# Minibinder interactions with a bacterial CGGC domain

The target is a bacterial CGGC domain-containing protein.

Target sequence: MAQQERTEKKNGCLAQPGKEKDMKKIAMLNCLKANEICTGASCFRAFLRKEKSFERYRNEETELAAFFRCNGCGRDPLTDAGIQEKLQRLQEEHIEVVHVGVCTKDRAGKRCETIQKIVEQLESRGISVVDGTH

Starting minibinder sequence: MRYSSRFLVIVMLVEFIYQDLLNIDITREQQIEVAQRLMRETEGDPEAAIDLLVQEYREAAAS

Computed backbone of the complex, before any changes:
Amino acid sequence: MAQQERTEKKNGCLAQPGKEKDMKKIAMLNCLKANEICTGASCFRAFLRKEKSFERYRNEETELAAFFRCNGCGRDPLTDAGIQEKLQRLQEEHIEVVHVGVCTKDRAGKRCETIQKIVEQLESRGISVVDGTH
Amino acid sequence: MRYSSRFLVIVMLVEFIYQDLLNIDITREQQIEVAQRLMRETEGDPEAAIDLLVQEYREAAAS
Repeated sequence: MAQQERTEKKNGCLAQPGKEKDMKKIAMLNCLKANEICTGASCFRAFLRKEKSFERYRNEETELAAFFRCNGCGRDPLTDAGIQEKLQRLQEEHIEVVHVGVCTKDRAGKRCETIQKIVEQLESRGISVVDGTH
Repeated sequence: MRYSSRFLVIVMLVEFIYQDLLNIDITREQQIEVAQRLMRETEGDPEAAIDLLVQEYREAAAS
């Protein structure tokens, strides 16, 4: 049986320098009701470039482990089984930080109430929340 | 068989667009195959691969 770390089969982008436990697991939370241009592309580009809110990671390795959105306006995270399952899985996967997308705010900069409730649930579970993705 | 972290970002966006936006079930293997094609057609540029995927989504959503 071959040892995973002893294979030495490398691509050009080595992903295991022996410090996987130092890698910070990140998730992104976006709004379901974002317009058609909010496919996630801008958020993914910002993460790839380590720009805006992701600039904080330029000197560390990060893993984008989840990308999710709310289940719709008016859903209460405290009672929606789907949201509760997502929150539980984030804890089980040891997600340390959730970046909340700019698309979760209206034109006046007010965060969607549903997203705010999810943020409160994340914080109550010990997960850090960072406002903004790009 | 190991994929770079940048490639896996593309795979994640493919899964999201297909399953969540287009309501098309897609297996992990199919997600990888789509992401590989996107990278090939954009000469290995992950940002261009994202742009191509979004363009394909817009065309699919319009039909």

All structures and binding outcomes here are computational predictions, and none has been measured.

## Helix 1 and the N-terminal loop

The first mutant, R6→Y, ranks about level with the starting design, which remains the running best. In helix 1 of the binder, R6 rests against target L48. The tyrosine mutant cannot be placed reliably on the target, so there are no new contacts to compare.

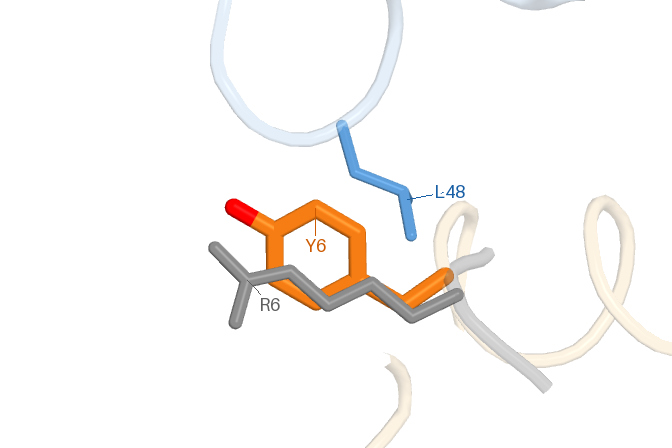
R6→Y beside target L48, with the old side chain in gray, the new one in orange and the target residue in blue. These views use one predicted model apiece and draw its polar contacts as dashes; some don't hold up in repeat predictions, and the text doesn't count them.

R2→H also leaves the ranking essentially unchanged and is not kept. Neither arginine nor histidine holds a consistent target contact from this position in the binder's N-terminal loop, which may be why the exchange matters little.

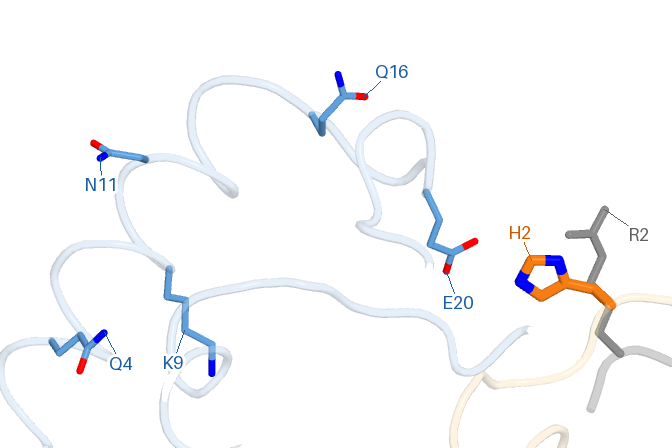
R2→H with target Q4, K9, N11, Q16 and E20.

With L13→M, predicted binding is far stronger, and this mutant becomes the running best. Leucine in helix 1 touches target F44, whereas methionine reaches both F44 and A41. Its longer, unbranched side chain plausibly fits this hydrophobic face of the target helix better.

The model also changes farther away. Binder R2 and S4 form backbone-to-backbone hydrogen bonds with target A15 and C13, respectively, and S4 bonds to the backbone of target G12. Binder D20 and L21 lose their packing against target R69 and T39. The gain may therefore reflect the anchored loop as well as the local fit.

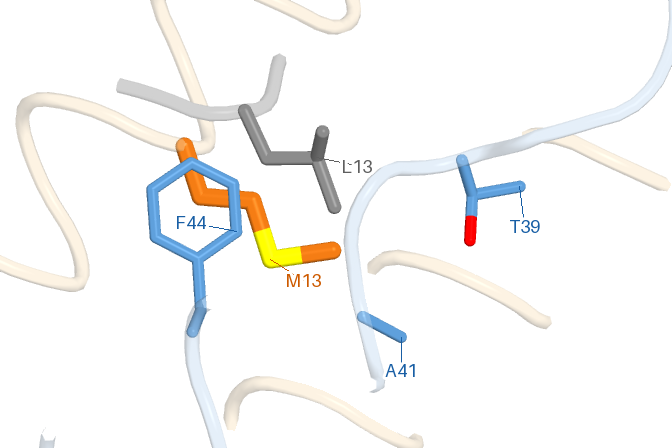
L13→M with target T39, A41 and F44.

F16→Y ranks higher and is carried forward with M13. The phenylalanine, in helix 1, lies against target N35, T39, F67 and R69. Tyrosine preserves that packing and adds hydrogen bonds to target N35 and the backbone of C38. A ring tipped with a hydroxyl seems well suited to a site that offers both nonpolar surface and polar partners. The gain comes despite the loss of binder R6's hydrogen bond to the target L48 backbone and binder E47's salt bridge to target R45.

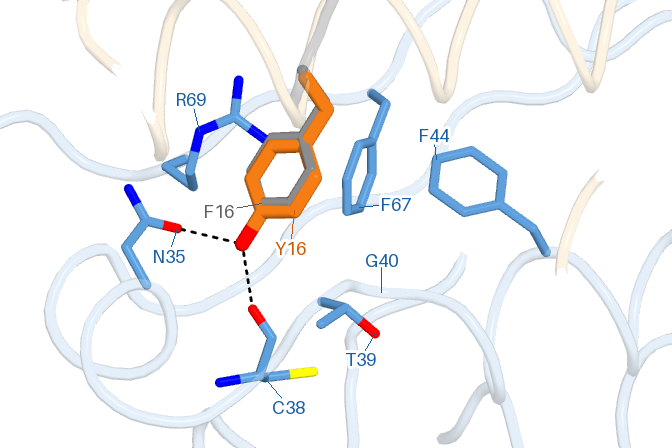
F16→Y among target N35, C38, T39, F67 and R69.

The calculation disfavors M13→F, so methionine stays. Phenylalanine keeps the contacts with target A41 and F44 and adds G40, but binder I17 and I50 lose contact with target T39 and R45, and binder S5 loses its hydrogen bond to the target T62 backbone. The rigid ring may displace its neighbours. Since leucine also ranks below methionine, shape and flexibility appear to matter here beyond hydrophobicity alone.

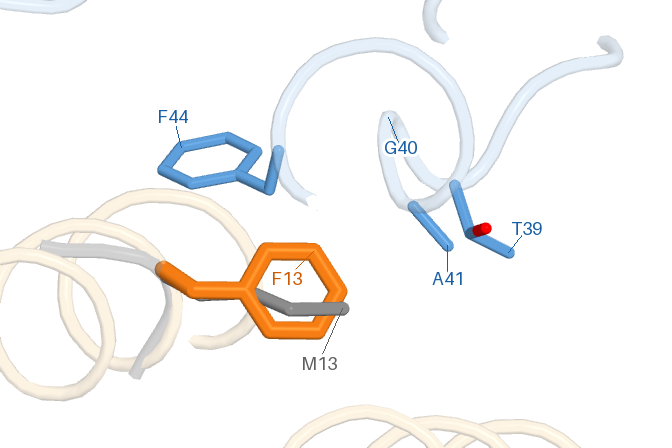
M13→F with target T39, G40, A41 and F44.

## Helix 1 and the surrounding rim

E43→D makes no appreciable difference to predicted binding, and the running best stands. Either acidic residue in this binder loop only grazes target N11, so shortening the side chain has little to disturb.

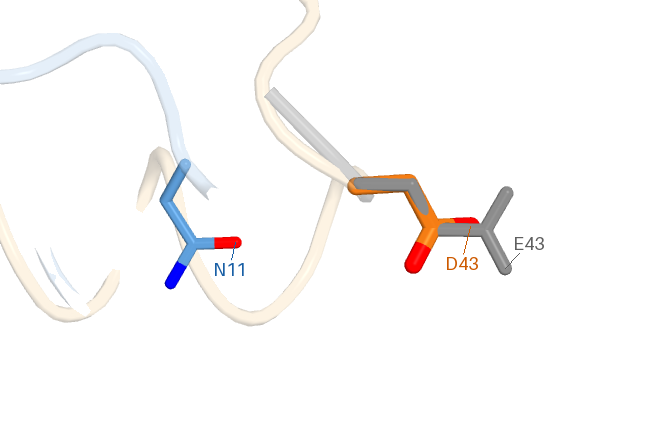
E43→D near target N11.

R6→Y, now made in the design carrying M13 and Y16, ranks lower and is dropped. Both side chains lean on target L48, but the mutant loses the hydrogen bond from binder S5 to the target T62 backbone. That loss may outweigh the contacts gained elsewhere. The same mutation is neutral in the starting design, a reminder that an effect depends on the surrounding sequence.

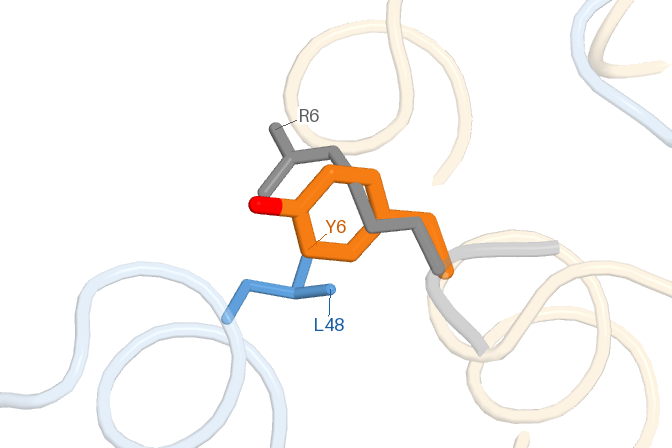
R6→Y next to target L48.

The F7→Y mutant is predicted to bind far more weakly and is discarded. F7, early in helix 1, sits against target C13, while tyrosine finds no stable partner. The binder's N-terminal loop also lets go: R2 and S4 lose hydrogen bonds to target A15 and G12, and Y3 leaves target L14. The added hydroxyl may be hard to accommodate in a snug nonpolar contact. The exchange that helps at binder position 16, where the hydroxyl has partners, is costly here.

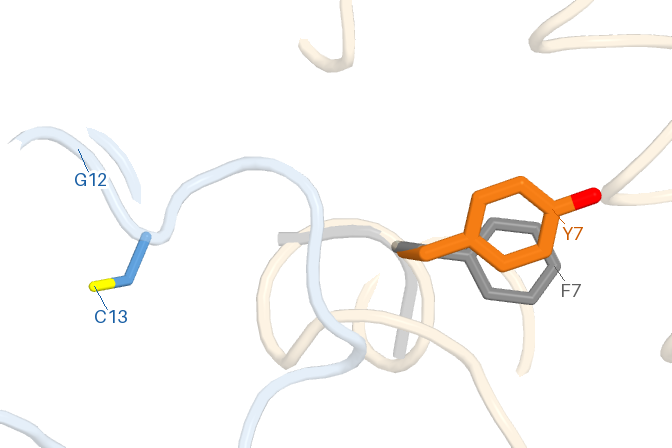
F7→Y with target G12 and C13.

For Q36→K, the ranking is about the same, and glutamine is retained. This helix 2 residue touches target E8 in both designs, and lysine adds a salt bridge to it. A new charge pair can bring little net benefit, perhaps because both charges already interact well with water.

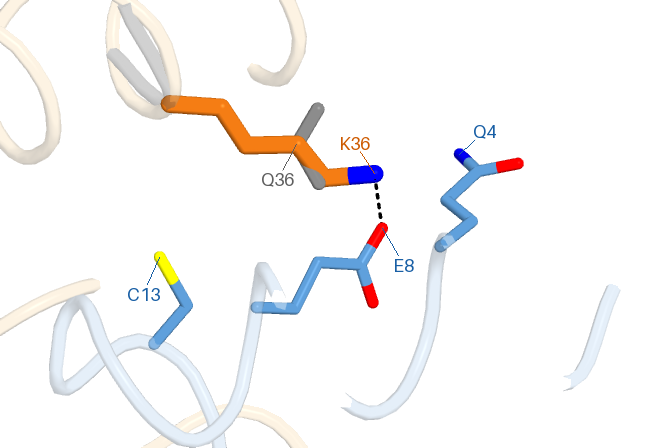
Q36→K with target Q4, E8 and C13.

F7→A ranks far below the running best and is rejected. Alanine loses the contact with target C13, and the binder's N-terminal loop gives up the same contacts with target G12, L14 and A15 as it does with tyrosine. A smaller side chain and a more polar one thus have similar effects, suggesting that the phenyl ring helps hold the binder and target loops together.

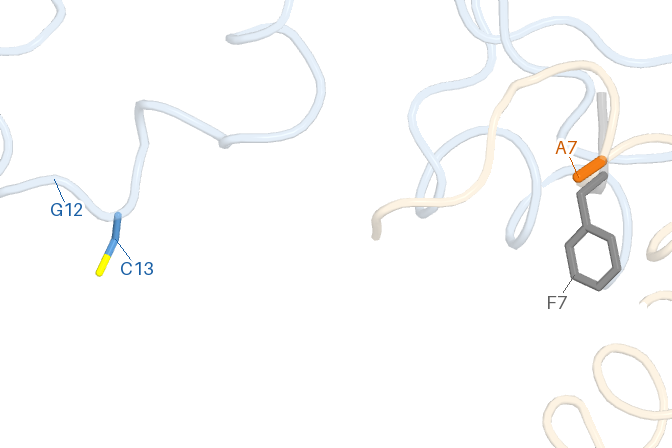
F7→A with target G12 and C13.

Predicted binding is weaker with Y16→R, so tyrosine remains. Arginine still hydrogen bonds to the target C38 backbone and touches F67. However, it loses the hydrogen bond to target N35 and the packing against N35, T39 and R69, and it brings a positive charge close to that target arginine. Lost packing and charge repulsion probably both contribute.

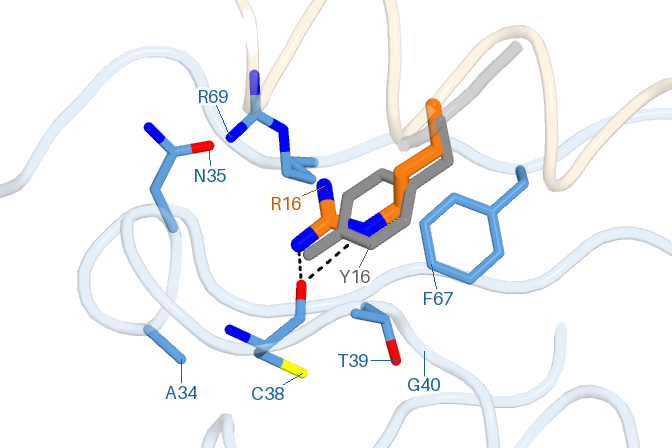
Y16→R among target N35, C38, T39, F67 and R69.

R6→E is neither favored nor disfavored and is not adopted. Glutamate lies against target L48 much as arginine does. Tolerance of a charge reversal suggests that this contact relies on the flexible carbon stem the two residues share, which tyrosine's bulky ring may mimic poorly.

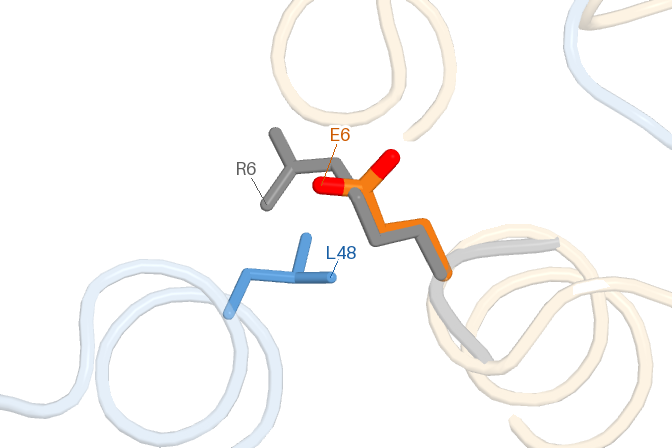
R6→E beside target L48.

P46→A ranks alongside the running best without replacing it. Both proline and alanine, in binder helix 3, make only glancing contact with target L48. Binder R6 and I50 gain contacts with that same leucine, but these bring no clear advantage.

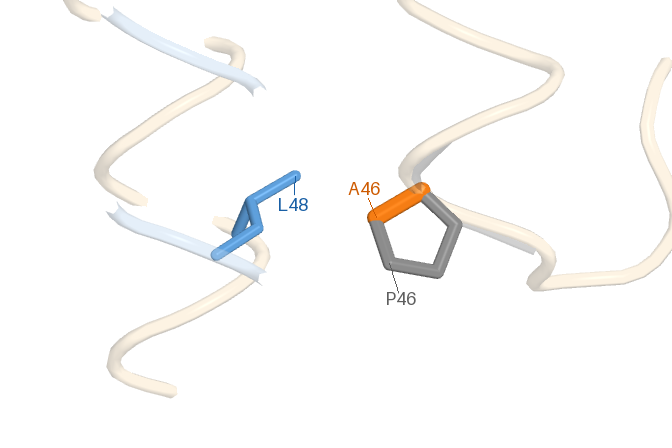
P46→A near target L48.

With E43→K, predicted binding hardly changes, and glutamate stays. Lysine, like the acidic residues, merely brushes target N11. A salt bridge appears elsewhere, between binder R2 and target E20, without evident benefit. Binder position 43 seems indifferent to the lengths and charges tried.

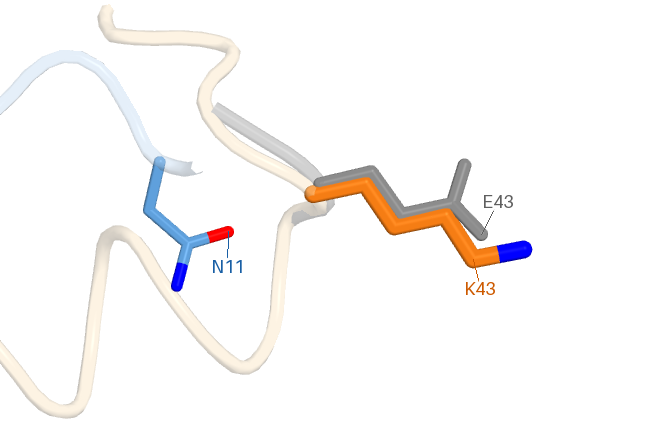
E43→K near target N11.

## The N-terminal loop and the polar contacts of helices 1 and 2

S4→W is disfavored by the calculation and is set aside. Serine in the binder's N-terminal loop hydrogen bonds to the target G12 backbone and pairs its own backbone with that of C13. Tryptophan makes no lasting contact, and binder R2, Y3 and S5 lose their holds on target A15, L14 and T62. Binder M1 now lies against target F47 and L48. The large ring probably cannot fit where serine does, forcing the loop onto another path.

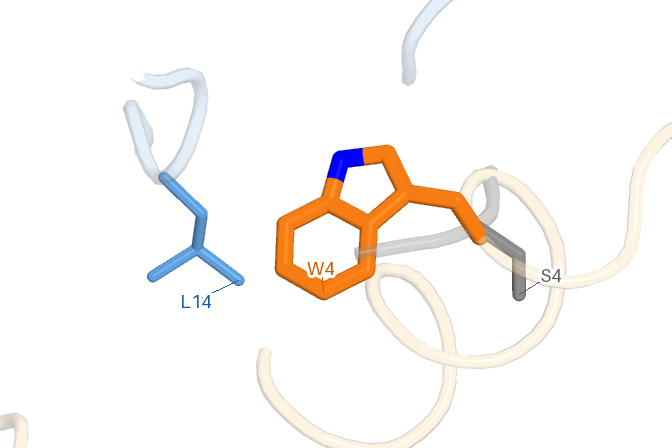
S4→W near target L14, with the old binder laid onto the new pose.

D20→F is predicted to bind more weakly, so aspartate is kept. From helix 1, D20 forms a salt bridge with target R69 and a hydrogen bond with target N35. Phenylalanine still touches R69 but can supply neither polar interaction, which likely explains the drop.

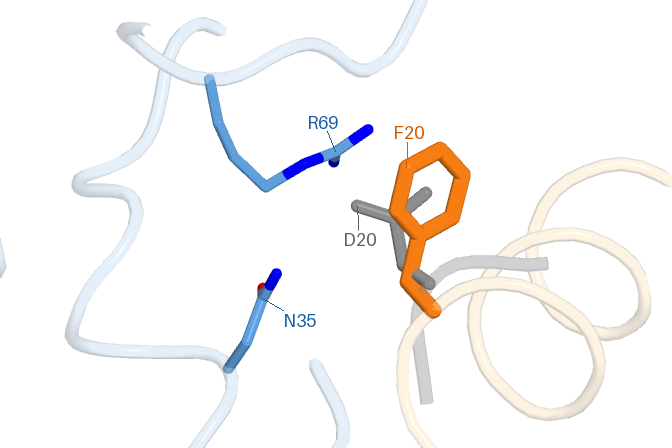
D20→F with target N35 and R69.

M1→Q ranks higher and joins M13 and Y16 in the running best. Both methionine and glutamine contact target L14 from the tip of the binder's N-terminal loop. A hydrogen bond appears elsewhere, between binder Q36 and target E8, but the contacts at position 1 do not explain the improvement.

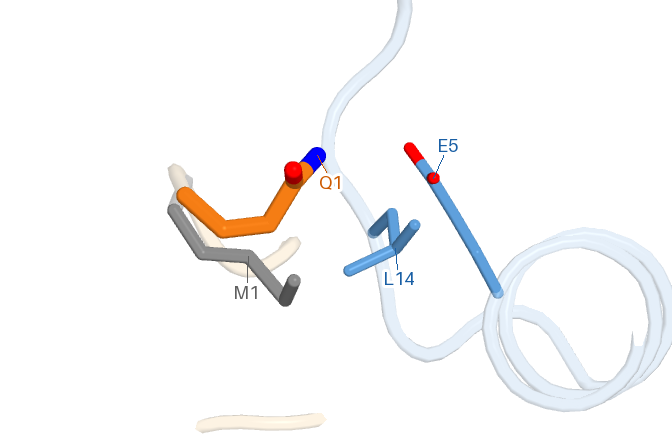
M1→Q with target E5 and L14.

Q36→F leaves predicted binding about where it is and is not carried forward. Phenylalanine gives up the hydrogen bond to target E8, stays in contact with that residue and also reaches target C13. The extra nonpolar contact may offset the lost bond.

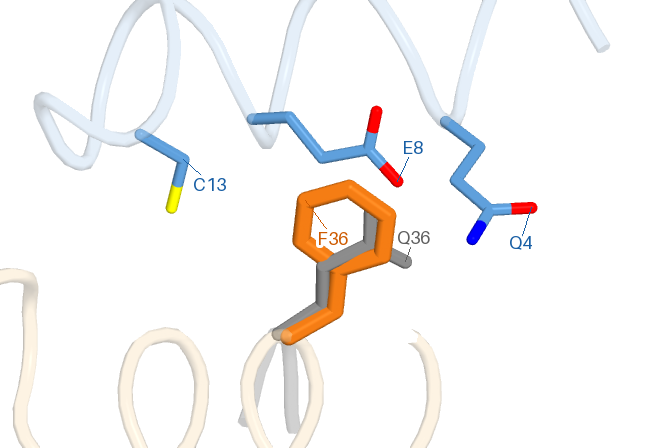
Q36→F with target Q4, E8 and C13.

Q36→L likewise ranks about the same, leaving the running best in place. Leucine makes the same trade, touching target E8 and C13 without the hydrogen bond. This helix 2 position appears to accept polar, positively charged and hydrophobic side chains about equally.

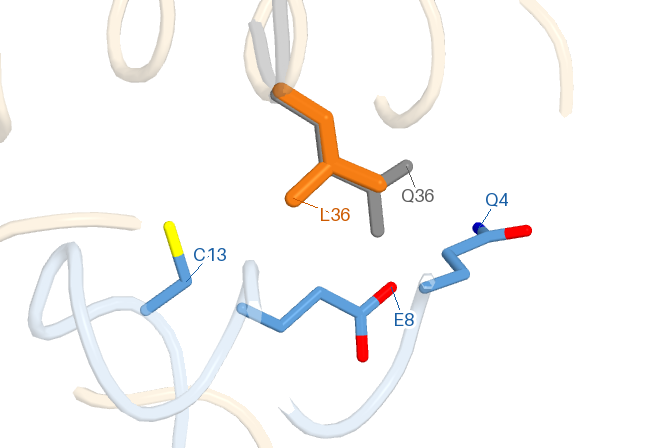
Q36→L with target Q4, E8 and C13.

## The whole interface

The best design in the series carries M1→Q/L13→M/F16→Y. It ranks far above the starting design, and its interface is predicted with confidence.

Final minibinder sequence: QRYSSRFLVIVMMVEYIYQDLLNIDITREQQIEVAQRLMRETEGDPEAAIDLLVQEYREAAAS

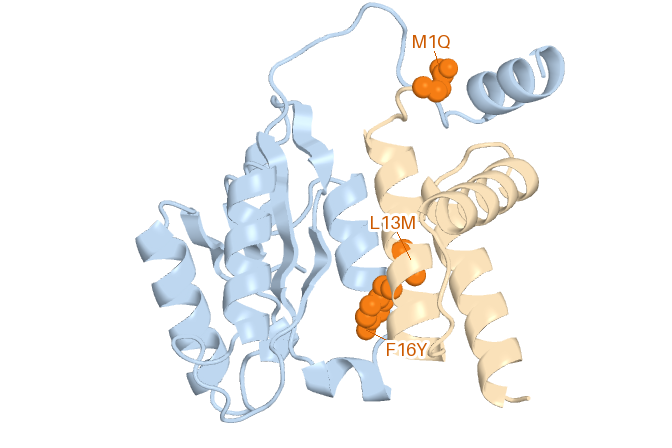
The final complex, with the target in pale blue, the binder in pale orange and the side chains that differ from the start as orange spheres.

The predictions favor a binder that lays a hydrophobic helix face across target F44 and its neighbours. Binder V9 and M12 cover F44 and the adjacent target strand, while helix 3 adds I50 against F44 and salt bridges from E47 and D51 to target R45. These positions are not varied, so their roles rest on the modelled contacts alone. At binder position 13, flexible methionine is favored over both leucine and phenylalanine.

Near target N35 and R69, the calculation prefers packing combined with matched polar groups: tyrosine at binder position 16 and aspartate at 20. Along the target loop from G12 to A15, it prefers backbone pairing with the binder's N-terminus, with phenylalanine at 7, a small serine at 4 and, for unclear reasons, glutamine over methionine at 1. Binder positions 36, 43 and 46 tolerate the substitutions tried, and position 6 accepts a flexible side chain of either charge.

The changes to avoid, by these predictions, are above all removing the ring at binder position 7 or adding a hydroxyl to it. Also disfavored are bulky aromatics at positions 4, 6, 13 and 20, and an arginine at 16 beside target R69.